Q: The target is transcription antitermination protein NusB from Xanthomonas campestris pv. campestris.

Target sequence: MSKPGGHARHGRRDGIDPVLRSRARRRALQAVYAWQIAGGFAKQVIAQFAHEQAHEVADLAYFESLVEGVLSNRSELDTALTPYLDRGVEEVDAIERAVLRLAAYELLYRQDVPYRVVINEAIETAKRFGSEHGHTYVNGVLDRAAVEWRKMESGASGA

Starting minibinder: MSVFDKLTPDQKRHIIQFVIILGEFFSIEILKRLASKAAGVDLPSLSDEEFEELMEKAKEVYNQ

Predicted structure:
Amino acid sequence: MSKPGGHARHGRRDGIDPVLRSRARRRALQAVYAWQIAGGFAKQVIAQFAHEQAHEVADLAYFESLVEGVLSNRSELDTALTPYLDRGVEEVDAIERAVLRLAAYELLYRQDVPYRVVINEAIETAKRFGSEHGHTYVNGVLDRAAVEWRKMESGASGA
Amino acid sequence: MSVFDKLTPDQKRHIIQFVIILGEFFSIEILKRLASKAAGVDLPSLSDEEFEELMEKAKEVYNQ
């Protein structure tokens, strides 16, 4: 499916502003991270976070779609990621796990977002908050996954 | 010796990550519960002052 007219020129925009989308993505990552940690209180924690962040996130719809998308599709995302991981999903450090789950959601369900944007945002987040080697791991996983999940866009040459 | 200084290296790393990502987004009661889960250590028994000190130390280490 080709990308809709989200591409803007001369200051006119028909799609989502990339700067606002990037901020929505960062807040969604924080929500996903909190959700992963919260265990039995996850529903309450997420609801409170999303409510309080409504004033901070200009692209609220994108934020909410990301959070809901990851939480509703955890099993599918984990299954899709597993072939590219060197360990179980729950054995991946919580921050890298959240980064991977969010990126997997965008790669699989948000074809309107270029895969290089998804991967670059994921790497920057892992560098900011992750372990010393976390961003390298995230990059390796997502590069291999994108070959399969975004074959037409990535020009998949195969491994 | 602060609570932070008594943590293992892995616990310190997880607390730092937690504080940087979520430290300003929840009440101290919720933060203690989440931080305990993030680091695998019992933090809800800390006083609010002890937990705030823990978070401040984590921020200091992160900014170094």

A: All structures and outcomes here are computed rather than measured, with each change judged by how a structure prediction model rates the interface.

Q: What happens when the binder's isoleucine 20 changes to threonine and arginine 33 to serine?

A: Predicted affinity is much lower. Ile20, in the first helix, rests against target Phe129, which the smaller, polar threonine hardly reaches. Ser33, in the second helix, still meets target Phe41, but the binder's Phe25 loses target Arg27 and Gln30. Either change could be responsible, and the starting design remains the template.

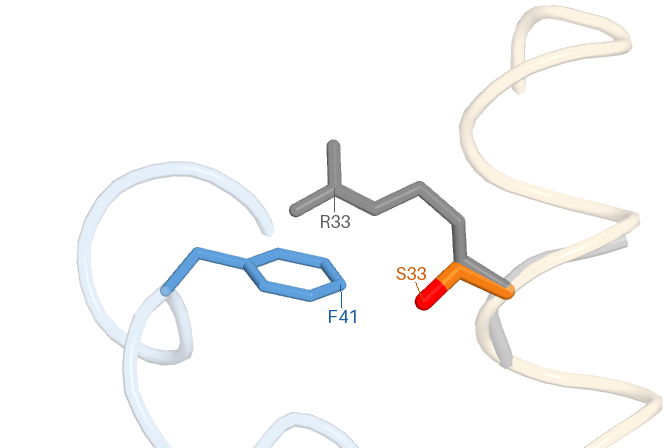
Arginine 33 to serine beside target Phe41, with the old side chain gray, the new one orange and target residues blue. Each close-up shows one of several predicted models, with close polar atoms joined by dashes; a bond that most other predictions lack is treated as absent in the text.

Q: What about isoleucine 21 to leucine, in the first helix?

A: It is predicted to be harmless, though no improvement. Leucine keeps the backbone hydrogen bond to target Gln30 and the packing against Gln30, Tyr33 and Phe129, losing only Ile95. This largely hydrophobic patch seems to accept either shape. The template keeps isoleucine.

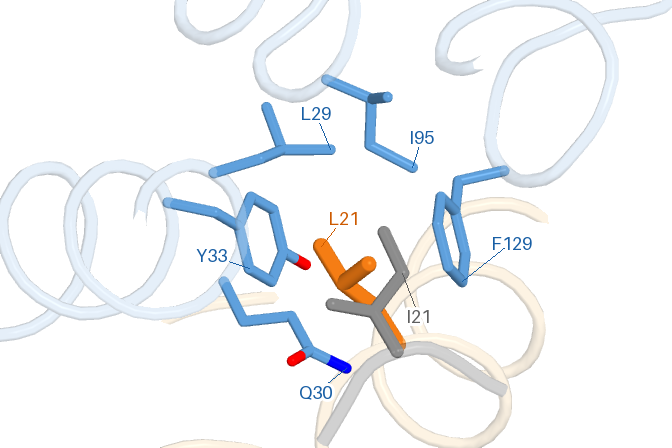
Isoleucine 21 to leucine among target Leu29, Gln30, Tyr33, Ile95 and Phe129.

Q: And phenylalanine 25 to arginine with leucine 34 to valine?

A: The pair is computed to be highly unfavorable and is dropped. The loop residue Phe25 lies against target Arg27, Gln30, Phe49 and Gln53, whereas arginine retains only Phe49. In the second helix, Leu34 spans target Ile37, Ala38 and Val45, but the shorter valine reaches just Ile37. Both losses plausibly matter.

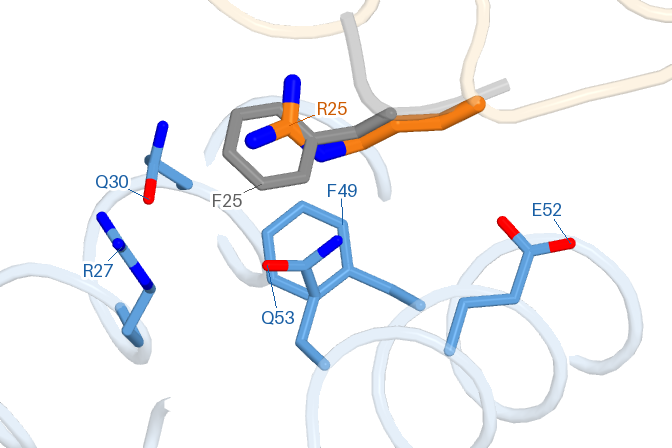
Phenylalanine 25 to arginine near target Arg27, Gln30, Phe49, Glu52 and Gln53.

Q: How does phenylalanine 18 to valine fare?

A: Predicted affinity is higher, and this design becomes the template. Phe18, in the first helix, leans on target Ile37. Valine sits against target Tyr33 instead, while the binder's Ala38 picks up Ile37. The smaller side chain may let the helices settle more snugly.

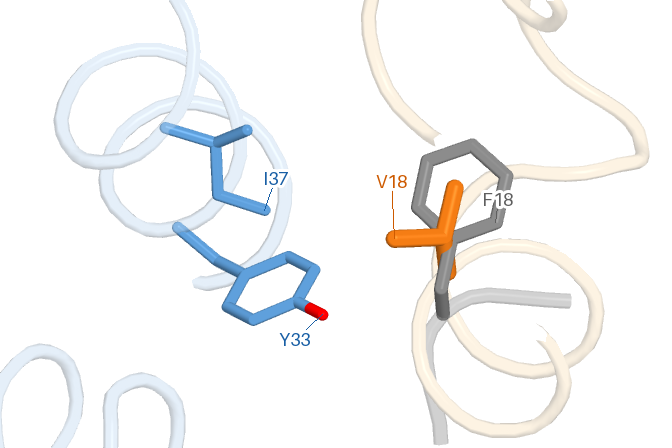
Phenylalanine 18 to valine beside target Tyr33 and Ile37.

Q: Suppose valine 18 returns to phenylalanine, and isoleucine 30 changes to alanine?

A: This design underperforms badly in silico, so Val18 and Ile30 stay. The restored ring only grazes target Tyr33 and Ile37. In the second helix, Ile30 touches target Gln44, while alanine finds no lasting partner. Undoing the previous gain probably explains part of the drop, but alanine's share is uncertain.

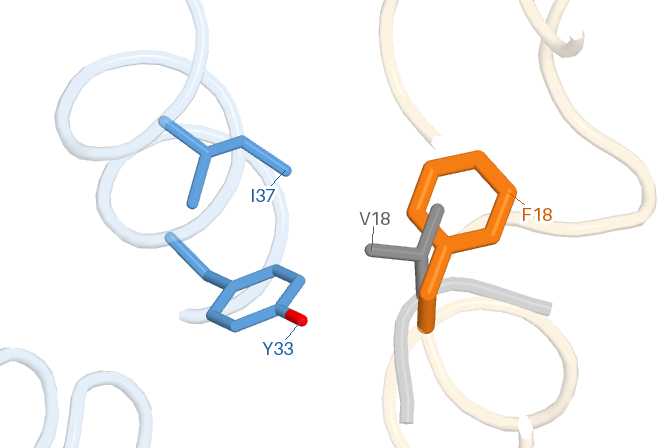
Valine 18 to phenylalanine beside target Tyr33 and Ile37.

Q: What does glutamine 17 to asparagine do?

A: Predicted affinity is about the same, and glutamine is retained. From the first helix, Gln17 hydrogen-bonds to target Tyr33 and Asp93 and lies against Tyr33 and Ile95. The shorter asparagine merely brushes Tyr33, Ile95 and Phe129, so those bonds appear dispensable in this template.

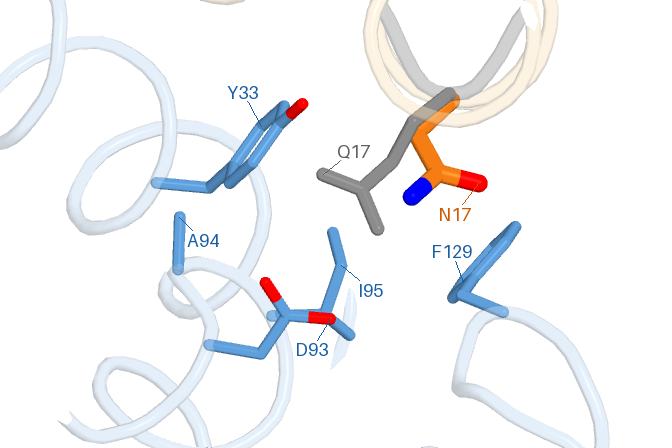
Glutamine 17 to asparagine near target Tyr33, Asp93, Ala94, Ile95 and Phe129.

Q: How about isoleucine 21 to valine plus lysine 37 to glutamate?

A: Together they are computed to be neutral, and neither is adopted. Valine preserves all of isoleucine's contacts, and the binder's Val18 gains a backbone hydrogen bond to target Tyr33. Lys37, in the second helix, lies across target Ile37, Ala38 and Phe41, which glutamate only skims. A positive charge seems unnecessary there.

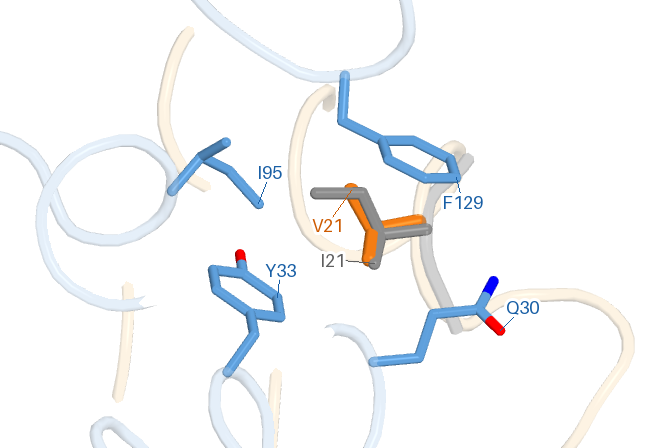
Isoleucine 21 to valine among target Gln30, Tyr33, Ile95 and Phe129.

Q: What comes of arginine 33 to phenylalanine and alanine 38 to glutamine, both in the second helix?

A: The design is far less likely to bind, by the model, and is set aside. Phenylalanine keeps target Phe41 but cannot make arginine's hydrogen bond to target Gln44. Glutamine touches target Ile37, as alanine does. Elsewhere, the binder's Gln17, Leu34 and Lys37 lose target Asp93, Phe41 and Ala38, respectively, suggesting that one or both new side chains disturb the fit.

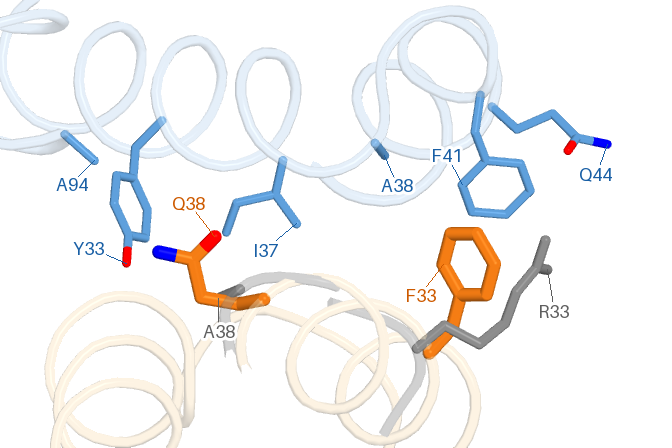
Arginine 33 to phenylalanine and alanine 38 to glutamine, with target Tyr33, Ile37, Ala38, Phe41, Gln44 and Ala94.

Q: And arginine 33 to lysine?

A: That is predicted to be harmless, with no gain to carry forward. Lysine, also long, flexible and positive, stays against target Phe41 without bonding to Gln44. Losing that bond is therefore unlikely to explain the previous result by itself.

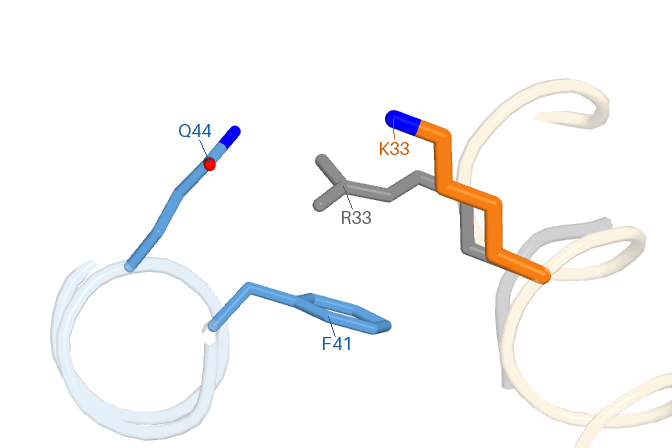
Arginine 33 to lysine beside target Phe41 and Gln44.

Q: Does isoleucine 30 to leucine make a difference?

A: Predicted affinity holds steady. Leucine adds target Phe41 and Gln48 to the existing Gln44 contact, while the binder's Lys37 loses target Ala38. The wider reach brings no evident benefit, so isoleucine stays.

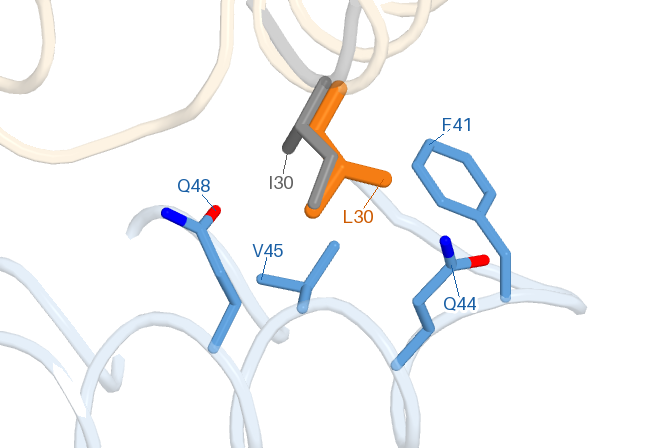
Isoleucine 30 to leucine near target Phe41, Gln44, Val45 and Gln48.

Q: What about isoleucine 30 to valine?

A: It matches the template in silico and does not replace it. Valine leaves target Gln44 and only just reaches Gln48. The exact contacts at this position seem to matter little among these branched hydrophobic residues.

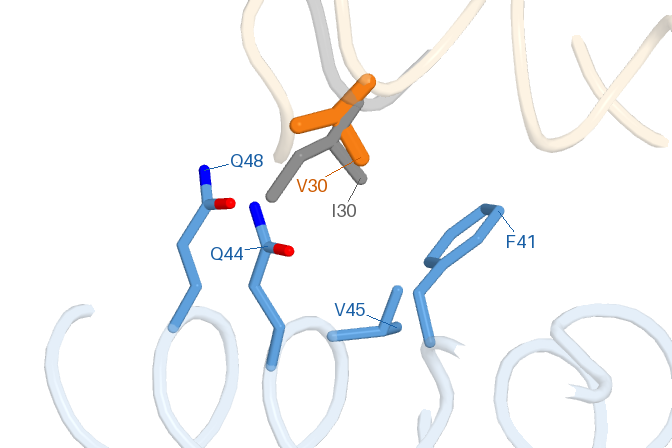
Isoleucine 30 to valine near target Phe41, Gln44, Val45 and Gln48.

Q: And alanine 38 to asparagine?

A: The design is about equally likely to bind, by the model, and alanine is kept. Asparagine maintains the contact with target Ile37 and adds a hydrogen bond to target Tyr33. That bond may simply repay the cost of pulling water away from the amide.

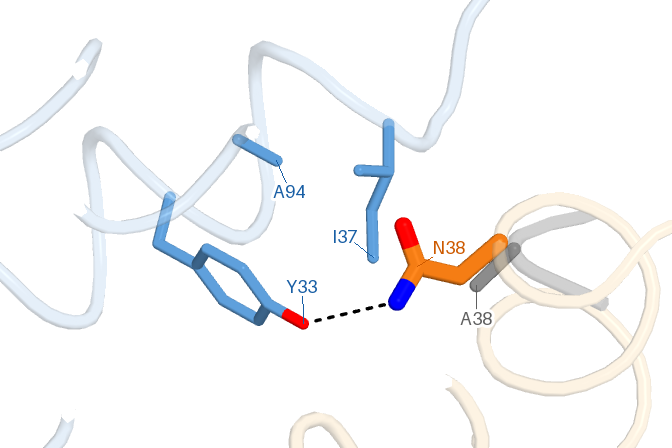
Alanine 38 to asparagine near target Tyr33, Ile37 and Ala94.

Q: How does leucine 34 to asparagine turn out?

A: It is predicted to be very harmful and is discarded. In this template, Leu34 nestles against target Ile37, Ala38 and Phe41. Asparagine makes only glancing contact with target Ala34, Ile37 and Ala38, and the binder's Arg33 and Lys37 both lose Phe41. A polar amide is probably a poor match for this nonpolar surface.

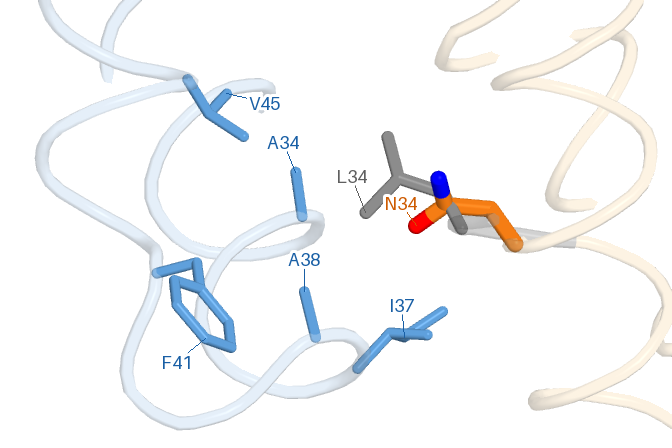
Leucine 34 to asparagine among target Ala34, Ile37, Ala38, Phe41 and Val45.

Q: What of lysine 37 to isoleucine?

A: Predicted affinity is lower, so lysine stays. Of lysine's partners, target Ile37, Ala38 and Phe41, isoleucine holds only the first. The binder's Leu34 also loses target Ile37 and Ala38. Since the design with glutamate tolerates weak contact here, the cost may come from a stiff, branched side chain unsettling Leu34.

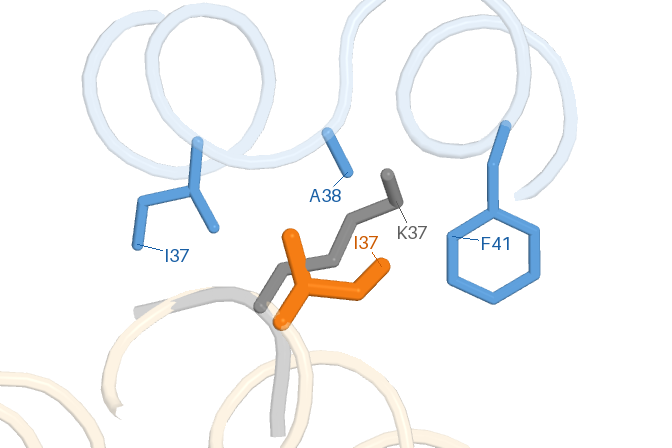
Lysine 37 to isoleucine beside target Ile37, Ala38 and Phe41.

Q: What follows from glutamine 17 to methionine with arginine 33 to tyrosine?

A: The combination is computed to be unfavorable and is not kept. Methionine lies against target Tyr33, Ile95 and Phe129 without glutamine's hydrogen bonds, and the new tyrosine lets go of target Phe41 and Gln44. The binder shifts, its Arg13 reaching target Gly130 and Ser131 while its Ile21 loses Ile95 and the backbone bond to Gln30. Either change could drive that movement.

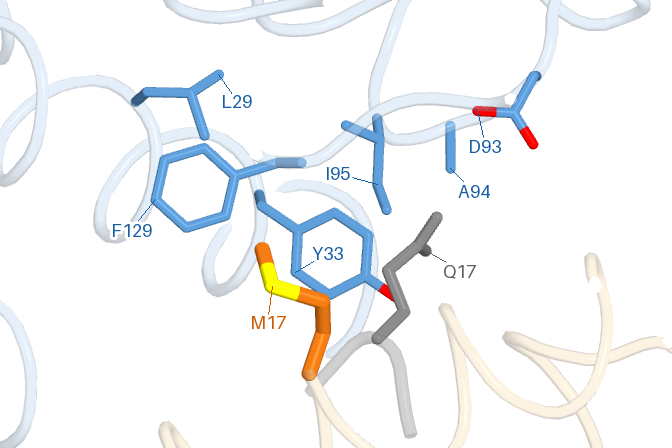
Glutamine 17 to methionine near target Leu29, Tyr33, Asp93, Ala94, Ile95 and Phe129.

Q: And phenylalanine 25 to tyrosine?

A: This is computed to be neutral, leaving the template as it is. The ring still lies against target Arg27, Gln30 and Phe49, and tyrosine adds a hydrogen bond to Arg27. The shared aromatic surface appears to count for more than the extra bond.

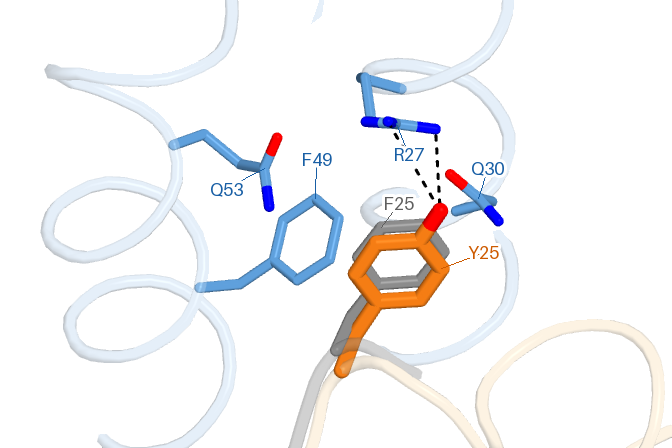
Phenylalanine 25 to tyrosine near target Arg27, Gln30, Phe49 and Gln53.

Q: How do isoleucine 21 to valine and phenylalanine 26 to leucine work together?

A: This design outperforms the template in silico and takes its place. Val21 keeps isoleucine's contacts. In the loop, Leu26 retains target Gln48 and Phe49 but gives up Ala34 and Val45. The binder's Ser27 gains hydrogen bonds to target Gln48, one through the backbone, and Val18 gains a backbone bond to target Tyr33. The smaller leucine may let the loop draw closer, though neither change appears alone, so the credit belongs to the pair.

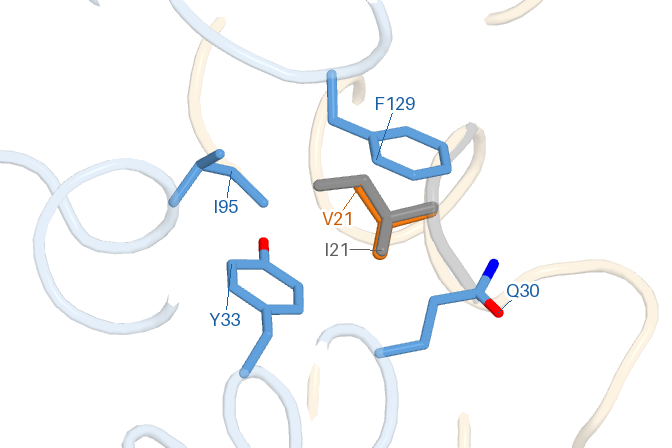
Isoleucine 21 to valine, with target Gln30, Tyr33, Ile95 and Phe129.

Q: What about glutamine 17 to asparagine with isoleucine 30 to lysine?

A: Predicted affinity falls sharply, and both are rejected. Asparagine keeps target Ile95 but loses the bonds to Tyr33 and Asp93. Position 30 trades target Val45 for Gln48, while the binder's Ser27 loses its bonds to Gln48 and Phe25 leaves target Phe49. Asparagine alone is harmless in the earlier template, so lysine disrupting the loop is the likelier cause, though unproven.

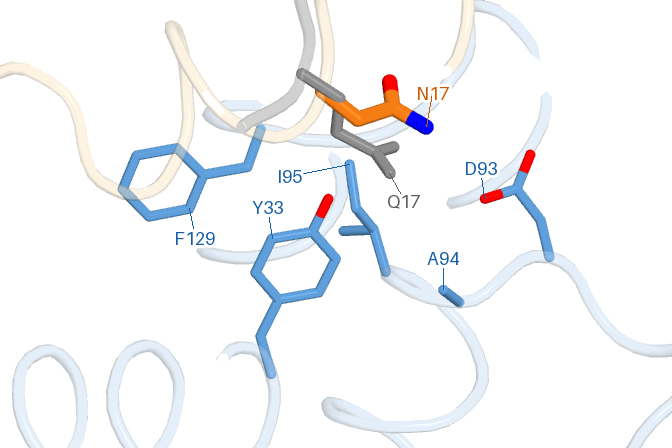
Glutamine 17 to asparagine, with target Tyr33, Asp93, Ala94, Ile95 and Phe129.

Q: Which design is best overall?

A: The one combining phenylalanine 18 to valine, isoleucine 21 to valine and phenylalanine 26 to leucine. Its predicted affinity is much higher than the starting design's, and its interface is modelled with confidence.

Final sequence: MSVFDKLTPDQKRHIIQVVIVLGEFLSIEILKRLASKAAGVDLPSLSDEEFEELMEKAKEVYNQ

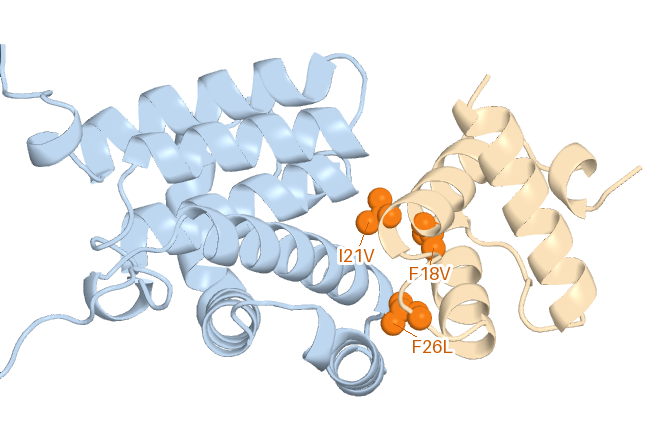
The final complex, with the target pale blue, the binder pale orange and side chains that differ from the start as orange spheres.

Q: What does this target want from a binder?

A: The predictions favor compact hydrophobic side chains on the first helix: Val18 against target Tyr33, and an aliphatic residue at 21 beside target Gln30, Tyr33 and Phe129. The binder's Leu22 adjoins this patch and its Arg13 forms a salt bridge with target Asp93, although neither is varied.

In the loop, they favor an aromatic ring at 25 against target Arg27, Gln30 and Phe49. Leu26, paired with Val21, suits the surface by target Gln48 and Phe49, where the binder's Ser27 makes hydrogen bonds. On the second helix, they favor a branched hydrophobic residue at 30, arginine or lysine at 33, and Leu34 against target Ile37, Ala38, Phe41 and Val45.

The clearest binder residues to avoid are phenylalanine at 18, asparagine at 34 and isoleucine at 37. Threonine at 20, arginine at 25, alanine or lysine at 30, serine or aromatics at 33 and valine at 34 are suspect, but appear only in paired changes. A lone extra hydrogen bond from position 25 or 38 brings no predicted gain.